Engineer: The target is a PapB/FocB family fimbrial expression transcriptional regulator from Edwardsiella.

Target sequence: MNENRLSDRKHIDRFLYPGKVPIEHFEMLVELSGIRSKRVIMALERYLVGGEKRKTLCETNAVSLSYFSVKLKQLHNCSVLVMKLCPYYDFSLAKNKNDK

Starting nanobody, numbered sequentially: QVQLQESGGGLVQAGGSLRLSCAASGSTSDIYRYGWYRQAPGKEREQVAGIRSDSFANYADSVKGRFTISRDNDTVYLQMNSLKPEDTAVYYCAARHTPYYVGGSSYDYWGQGTQVTVSS

In silico complex, binder last:
């Protein structure tokens, strides 16, 4: 493993990048996270899926920036945990096709 | 209860266009999201596009810039332009009431599907 992977946050899947999260990925993270507030879920989607700016989406959805940030971190933590869980699942089907 | 009926599928040459319609009936006033899905033979069903009650739309990368989802009251449309043979599939309309779900199900209601065939 290259030292570049340890220092490059864009290559470490620790952050959900605004506008780059597919909708199915977002929906699964919301389900896993237990976030239930419709307002904050709608705001998080506009951010992660849509790429809208934090101030604008929080004003539009009546969600404080601090509450939004707490819930965004909650989704981030779920994403990190999913990555850490991956070695405990059988990926031999995917590895059999192409482990390069 | 919500019932969904797709229409507008058919045979079209590559580069052509089709417009799919999904007529929703029943308890439609509190639907949170409509979605269009497609399934090609031997492939898993995939989401193509979705539209929220506030008109926020999302698209799969494979169709961005070519497909447009829109909604007029209880009818949802999928405008498909620059069609490719890879777009050949059965297209399904779907709907759900909540911004999240429990138990792994993504949508509460599904239509019967409409076939789209793109010839090369």
């Amino acid at each position: 493993m290259n030292e570049n992977r340890l220092s490059d946050r864009k290559h470490i899947d620790r952050f959900l990048y605004p506008g780059k999260v597919p909708i199915e990925h977002f929906e699964m993270l919301v389900e896993l996270s237990g976030i239930r507030s419709k307002r904050v879920i709608m705001a998080l989607e506009r951010y992660l899926v849509g790429g809208e700016k934090r101030k604008t989406l929080c004003e539009t959805n009546a969600v404080s920036l601090s509450y939004f940030s707490v819930k965004l971190k909650q989704l981030h933590n779920c994403s990190v945990l999913v990555m850490k869980l991956c070695p405990y699942y059988d990926f031999s089907l995917a590895k059999n096709k192409n482990d390069k | 209860q919500v019932q969904l009926q797709e229409s507008g599928g058919g045979l079209v040459q590559a580069g052509g266009s089709l417009r799919l319609s999904c007529a929703a009936s029943g308890s439609t006033s509190d639907i949170y999201r409509y979605g269009w899905y497609r399934q090609a033979p031997g492939k898993e069903r995939e989401q193509v596009a979705g539209i929220r009650s506030d008109s926020f739309a999302n698209y799969a990368d494979s169709v961005k810039g070519r497909f447009t989802i829109s909604r007029d009251n209880d009818t949802v449309y999928l405008q498909m332009n620059s069609l490719k043979p890879e777009d050949t599939a059965v297209y399904y309309c779907a709907a759900r009431h909540t911004p999240y779900y429990v138990g792994g199900s993504s949508y509460d209601y599904w239509g019967q599907g409409t076939q789209v065939t793109v010839s090369s």

Analyst: Every structure and outcome here is a computed prediction, with no experiment to confirm it.

Engineer: The first design has valine in place of the binder's Phe56, in CDR2, and glycine in place of Arg96, in CDR3. Phe56 lies against the target's Glu45, Arg46 and Gly50, while Arg96 forms a salt bridge with its Glu27. What happens?

Analyst: It is expected to be a much weaker binder than the starting design, and no reliable complex emerges. Losing either the aromatic surface or the charge pair could be responsible.

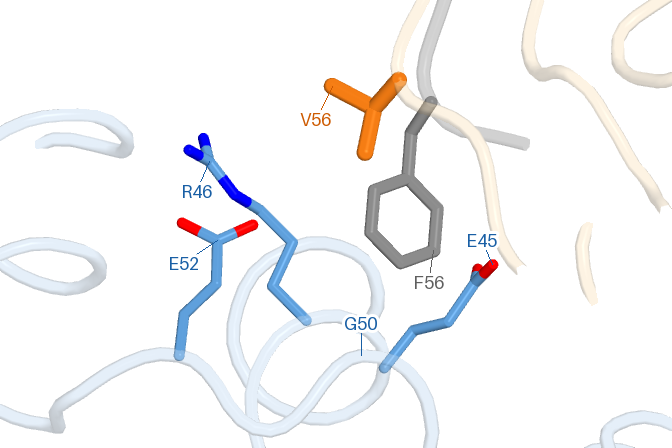
Valine in place of Phe56 near the target's Glu45, Arg46, Gly50 and Glu52, with the old side chain gray, the new one orange and target residues blue. Throughout, dashed lines are the polar contacts of just the one model drawn; the text follows the consensus of the predictions, so the two can differ.

Engineer: What about methionine in place of Arg33? This CDR1 arginine pairs with the target's Glu27 and Glu45.

Analyst: That is predicted to be strongly deleterious, leaving the binding mode uncertain. Methionine is long but neutral, so it probably cannot stand in for a group that bridges two carboxylates.

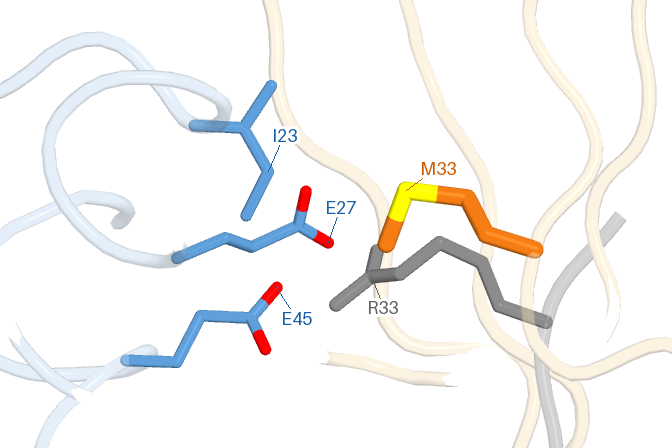
Methionine in place of Arg33, with the target's Ile23, Glu27 and Glu45.

Engineer: In CDR3, take tyrosine in place of Gly103 and histidine in place of Ser106. The glycine grazes the target's Glu31, and the serine makes no consistent contact.

Analyst: The pair is predicted to bind more tightly and becomes the best design so far. Tyr103 rests against Glu31, while His106 has no lasting partner. The added surface may help, though the two substitutions can't be separated here.

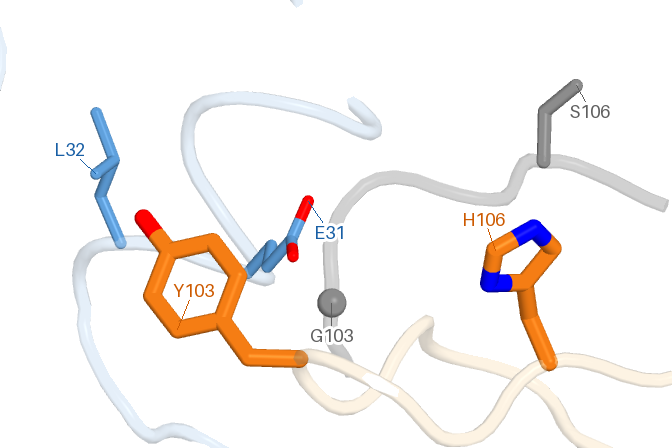
Tyrosine and histidine in place of Gly103 and Ser106, with the target's Glu31 and Leu32.

Engineer: On that background, consider leucine in place of Arg52 and valine in place of Asn58, both in CDR2. Arg52 lies on the target's Met42, hydrogen-bonds to its backbone and pairs with Glu45, though close to the positive Arg46. Asn58 touches the target's Ile23.

Analyst: This is predicted to bind far more weakly, with no trustworthy placement. Leucine can supply neither the side-chain hydrogen bond nor the salt bridge, a plausible cause, but Val58 may contribute.

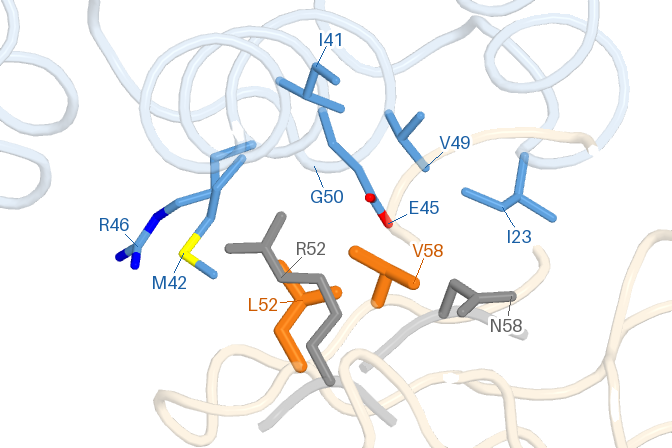
Leucine and valine in place of Arg52 and Asn58, with target residues including Ile23, Met42, Glu45 and Arg46.

Engineer: And alanine in place of Pro99, which sits in CDR3 against the target's Lys38 and Ile41?

Analyst: The substitution is predicted to be beneficial and is carried forward. Alanine touches the same two residues, so the contacts don't explain the gain. Perhaps a small residue without proline's ring lets the loop settle better.

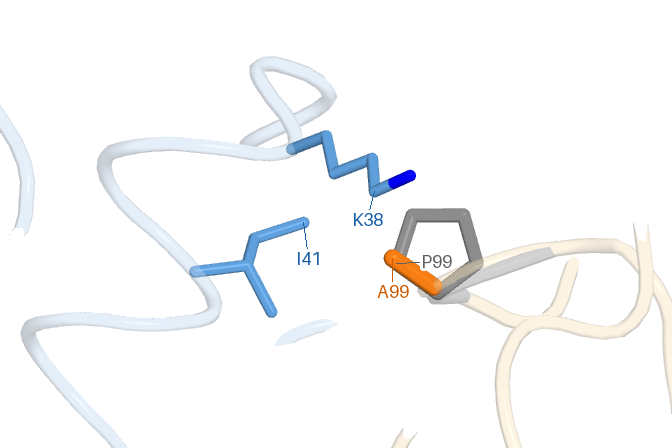
Alanine in place of Pro99, with the target's Lys38 and Ile41.

Engineer: Suppose we have tyrosine in place of Arg52, phenylalanine in place of Asp54 and phenylalanine in place of His106. Arg52 holds the target's Met42 and Glu45, Asp54 touches Met42 and pairs with Arg46, and His106 brushes Glu31.

Analyst: Expect a much weaker binder, whose position can't be predicted with confidence. CDR2 gives up two complementary charges for bulky rings, which probably suits this charged patch poorly. No single substitution can be blamed.

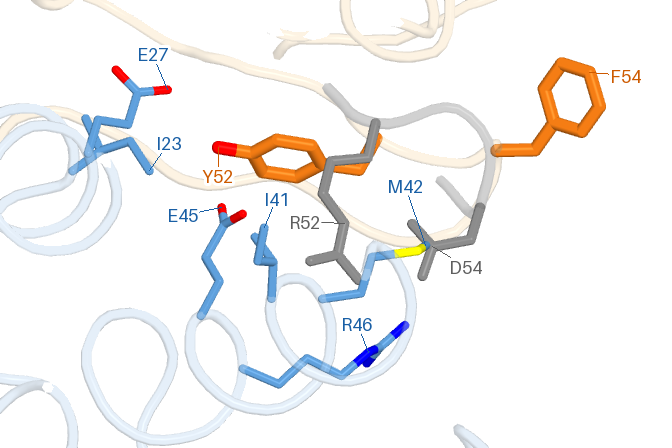
Tyrosine and phenylalanine in place of Arg52 and Asp54, laid onto the earlier pose, with target residues including Met42, Glu45 and Arg46.

Engineer: How does tyrosine in place of Phe56 fare? The existing ring covers the target's Glu45, Arg46 and Gly50.

Analyst: It is predicted to bind more weakly than the best design so far. Tyrosine keeps Arg46 and hydrogen-bonds to the target's Glu52, but loses Glu45 and Gly50. The new bond apparently doesn't repay the lost packing.

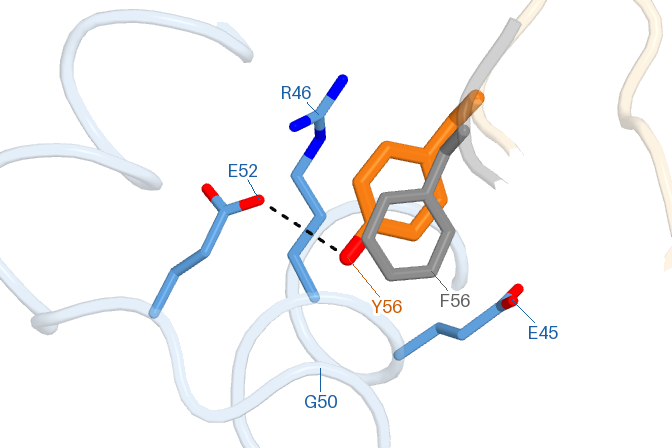
Tyrosine in place of Phe56, with the target's Glu45, Arg46, Gly50 and Glu52.

Engineer: And glutamate in place of Phe56, over the same patch?

Analyst: The prediction is strongly deleterious, without a dependable pose. Although the target's Arg46 offers an opposite charge, its Glu45 and Glu52 are nearby too. The site seems to prefer a nonpolar ring.

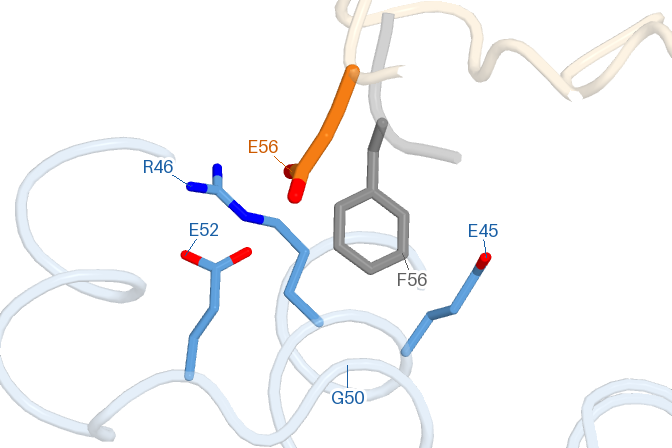
Glutamate in place of Phe56, with the target's Glu45, Arg46, Gly50 and Glu52.

Engineer: What of histidine in place of Tyr103? The tyrosine leans on the target's Glu31 and also makes a backbone hydrogen bond to it.

Analyst: That design is expected to be a weaker binder. His103 keeps no regular contact, although the binder's Tyr101 gains a hydrogen bond to the target's Glu27. The larger ring may help hold this stretch of loop against Glu31.

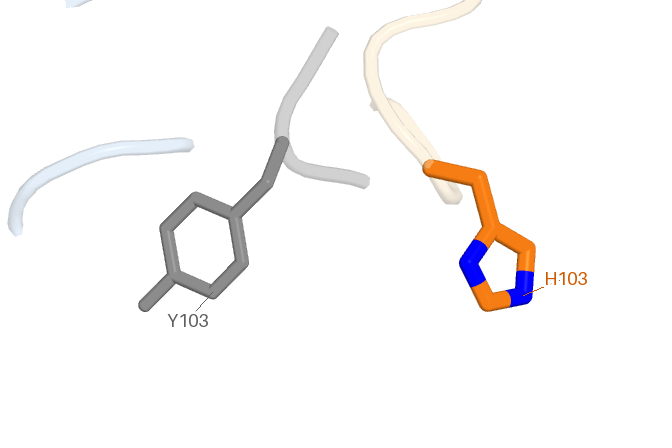
Histidine in place of Tyr103, with the old binder laid onto the new pose and no target residue close enough to draw.

Engineer: In CDR1, Tyr32 rests on the target's Lys38 and Met42. What does serine in place of Tyr32 do?

Analyst: It is predicted to bind much more weakly, and no convincing complex forms. Serine is probably too short to cover the methionine and the hydrocarbon stem of the lysine.

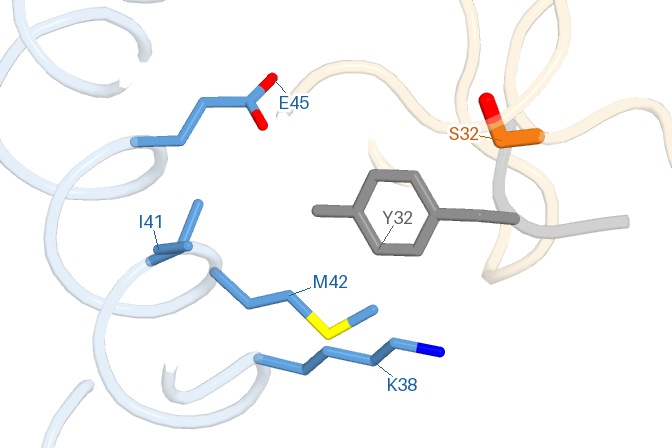
Serine in place of Tyr32, with the target's Lys38, Ile41, Met42 and Glu45.

Engineer: And tryptophan in place of Tyr32, against those same residues?

Analyst: This too is predicted to be highly deleterious. Tryptophan keeps both contacts and the binder's Arg33 reaches the target's Ile23, but Ala99 loses the target's Lys38. The bigger ring may crowd its neighbors, suggesting that tyrosine is about the size that fits.

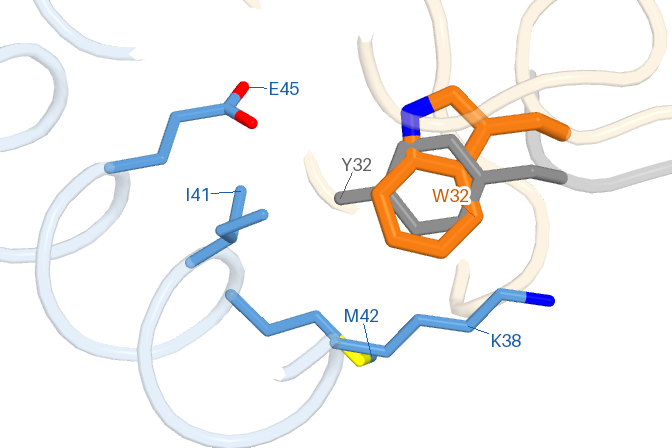
Tryptophan in place of Tyr32, with the target's Lys38, Ile41, Met42 and Glu45.

Engineer: Take arginine in place of Asn58 with phenylalanine in place of Tyr101. At this point they touch the target's Ile23 and Glu31, respectively.

Analyst: Together they are expected to make a far weaker binder. Arg58 keeps Ile23 and adds packing and a salt bridge with the target's Glu45. Phe101 lies on Glu27 instead, and the binder's Phe56 loses Gly50. Glu45 already pairs with two binder arginines, so a third may crowd them, though Phe101 could also be responsible.

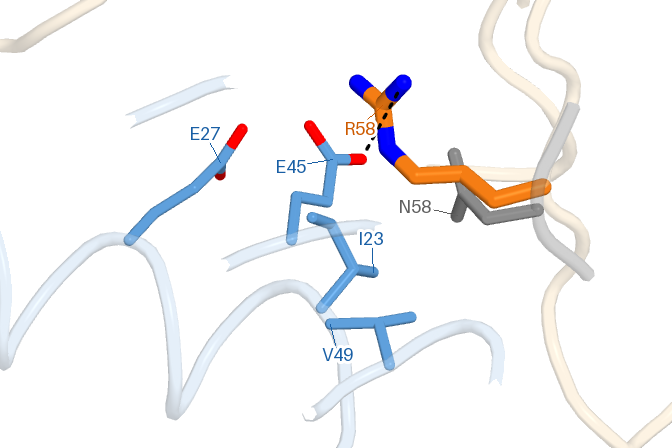
Arginine in place of Asn58, with the target's Ile23, Glu27, Glu45 and Val49.

Engineer: What about isoleucine in place of Tyr101, the CDR3 residue lying on the target's Glu31?

Analyst: It is predicted to bind more tightly, making it the best design so far. Ile101 contacts the target's Glu27, Met28 and Glu31. Elsewhere, the binder's Arg33 gains Ile23 and its framework Tyr37 touches and hydrogen-bonds to Glu24, while Phe56 loses Gly50. A compact, branched side chain probably nestles better against this helix than a ring does.

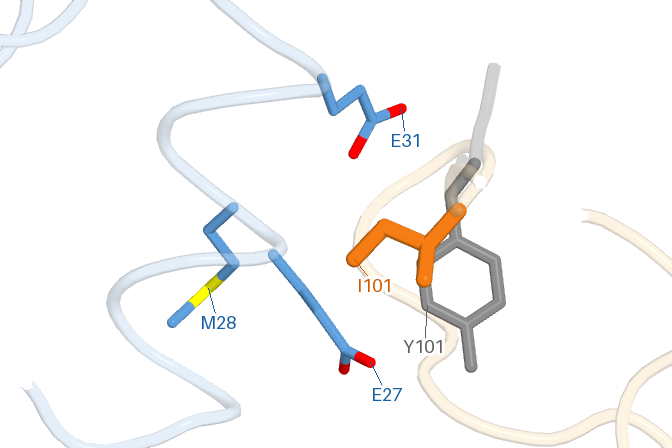
Isoleucine in place of Tyr101, with the target's Glu27, Met28 and Glu31.

Engineer: From there, how about leucine in place of Ala99, which touches the target's Lys38 and Ile41?

Analyst: Predicted binding is much weaker. Leucine keeps only Ile41. The binder's Ile101 and Val102 gain backbone hydrogen bonds to the target's Glu31, but Gly104 loses its own, His106 loses its bond to Glu27, and Tyr32 leaves Met42. The extra bulk seems to push the loop out of register.

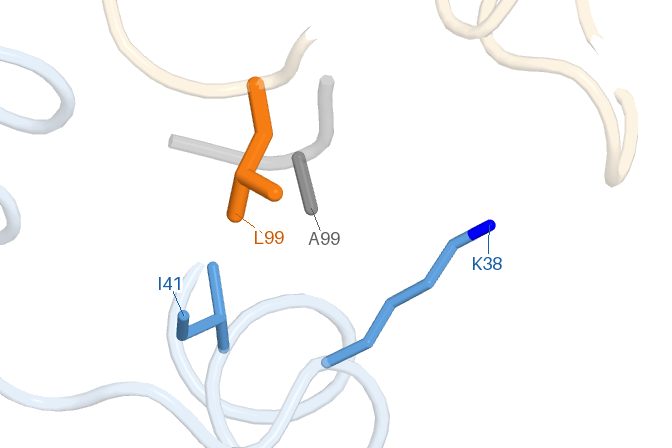
Leucine in place of Ala99, with the target's Lys38 and Ile41.

Engineer: Next is lysine in place of Arg33, which now touches the target's Ile23 as well as pairing with Glu27 and Glu45.

Analyst: It is expected to be a far weaker binder. Both salt bridges survive, but the Ile23 contact goes and the nanobody shifts. Despite some new contacts, its Tyr37 loses the bond to Glu24 and Ala99 leaves Lys38. Charge alone seems insufficient; arginine's broad, flat tip may set the geometry.

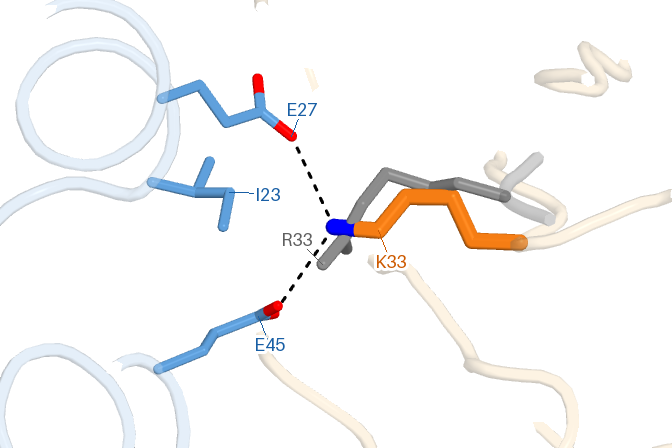
Lysine in place of Arg33, with the target's Ile23, Glu27 and Glu45.

Engineer: Consider methionine in place of Tyr34, aspartate in place of Ser55 and threonine in place of Val102, one in each CDR. Only Val102 reaches the target with any regularity, skimming Glu31.

Analyst: The set is predicted to be neutral and isn't carried forward. Thr102 skims Glu31 likewise, the other two stay unengaged, and the binder's Gln47 picks up the target's Ile23. These peripheral positions are probably tolerant.

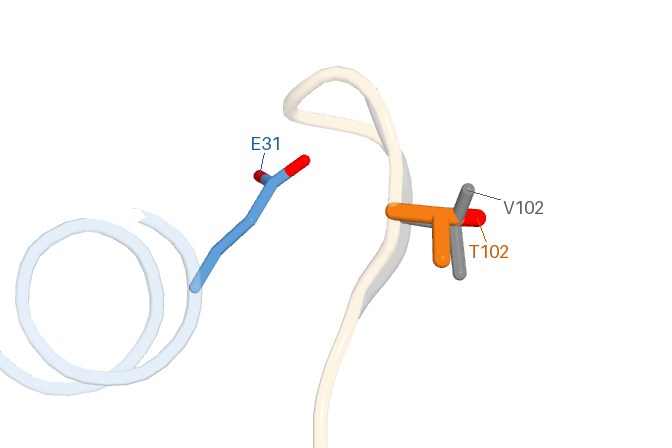
Threonine in place of Val102, with the target's Glu31.

Engineer: What about lysine in place of Ala99, serine in place of Tyr100 and phenylalanine in place of Tyr103? Ala99 touches the target's Lys38 and Ile41, Tyr100 its Arg36 and Ile41, and Tyr103 has a backbone hydrogen bond to Glu31.

Analyst: The combination is predicted to be severely deleterious. Lys99 and Ser100 hold no stable contacts, Phe103 hardly reaches Glu31, and the binder moves, taking Tyr37 off Glu24. Lost aromatic packing and a positive charge near the target's Lys38 are both plausible causes.

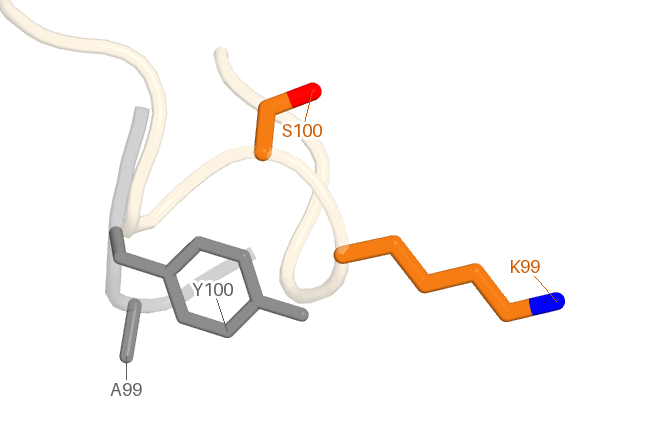
Serine and lysine in place of Tyr100 and Ala99, with the old binder laid onto the new pose and no target residue close enough to draw.

Engineer: And phenylalanine in place of Gly104, whose backbone hydrogen-bonds to the target's Glu31?

Analyst: That design is predicted to bind far more weakly. Phe104 keeps the bond and adds packing on the target's Glu24, Glu27 and Met28. Other contacts appear too, but the binder's Tyr37 loses Glu24 and Ala99 loses Lys38. The ring may wedge into the interface at the expense of better interactions.

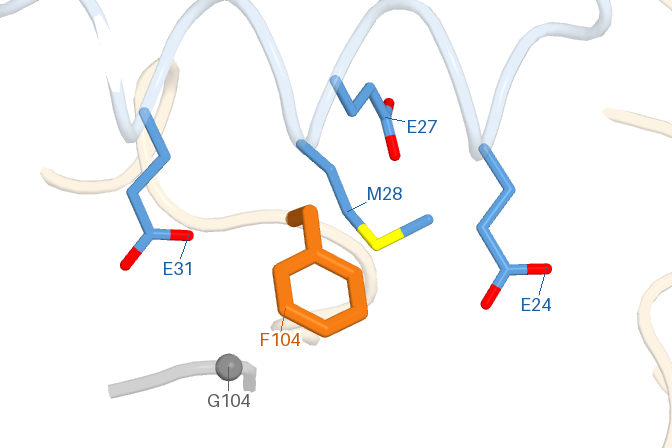
Phenylalanine in place of Gly104, with the old binder laid onto the new pose, near the target's Glu24, Glu27, Met28 and Glu31.

Engineer: In CDR3, take lysine in place of His97, threonine in place of Val102 and arginine in place of Ser105. Val102 grazes the target's Glu31, and the others have no consistent partner.

Analyst: This is expected to be a stronger binder, and all three are kept. Their contacts are essentially unchanged and don't explain it. Added positive charge might favor the target's acidic helix from a distance, but no substitution is tested alone.

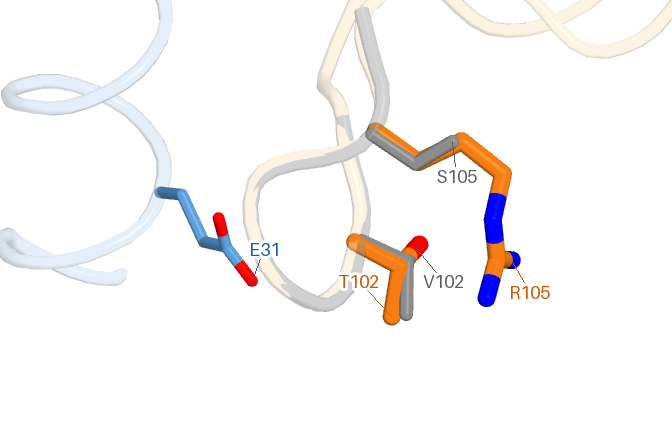
Threonine and arginine in place of Val102 and Ser105, with the target's Glu31.

Engineer: Which design is best overall?

Analyst: That last one, which has a confidently modelled interface and is predicted to bind much more tightly than the start. It carries Lys97, Ala99, Ile101, Thr102, Tyr103, Arg105 and His106, all in CDR3.

Final sequence: QVQLQESGGGLVQAGGSLRLSCAASGSTSDIYRYGWYRQAPGKEREQVAGIRSDSFANYADSVKGRFTISRDNDTVYLQMNSLKPEDTAVYYCAARKTAYITYGRHYDYWGQGTQVTVSS

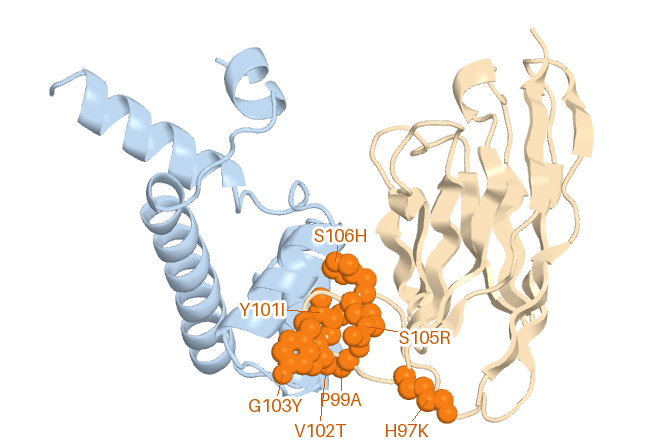
The whole final complex, with the target pale blue, the binder pale orange and side chains that differ from the start as orange spheres.

Engineer: So what does this target want from a binder?

Analyst: The predictions favor complementary charges surrounded by closely fitted packing. The binder's Arg33 bridges the target's Glu27 and Glu45, and neither methionine nor lysine substitutes for it. Arg52, Asp54 and Arg96 pair with the target's Glu45, Arg46 and Glu27, respectively, and look worth keeping, although each was changed only in combination. Tyrosine suits binder position 32, over Lys38 and Met42, and phenylalanine suits 56, over Glu45 and Arg46.

In CDR3, they favor a small residue at 99, a branched hydrophobic one at 101, tyrosine at 103 and glycine at 104, with the backbone of the last two bonding to the target's Glu31. They disfavor bulk at 99 or 104, resizing the side chain at 32, adding polarity at 56, and gaining contacts at the cost of those already seating the binder.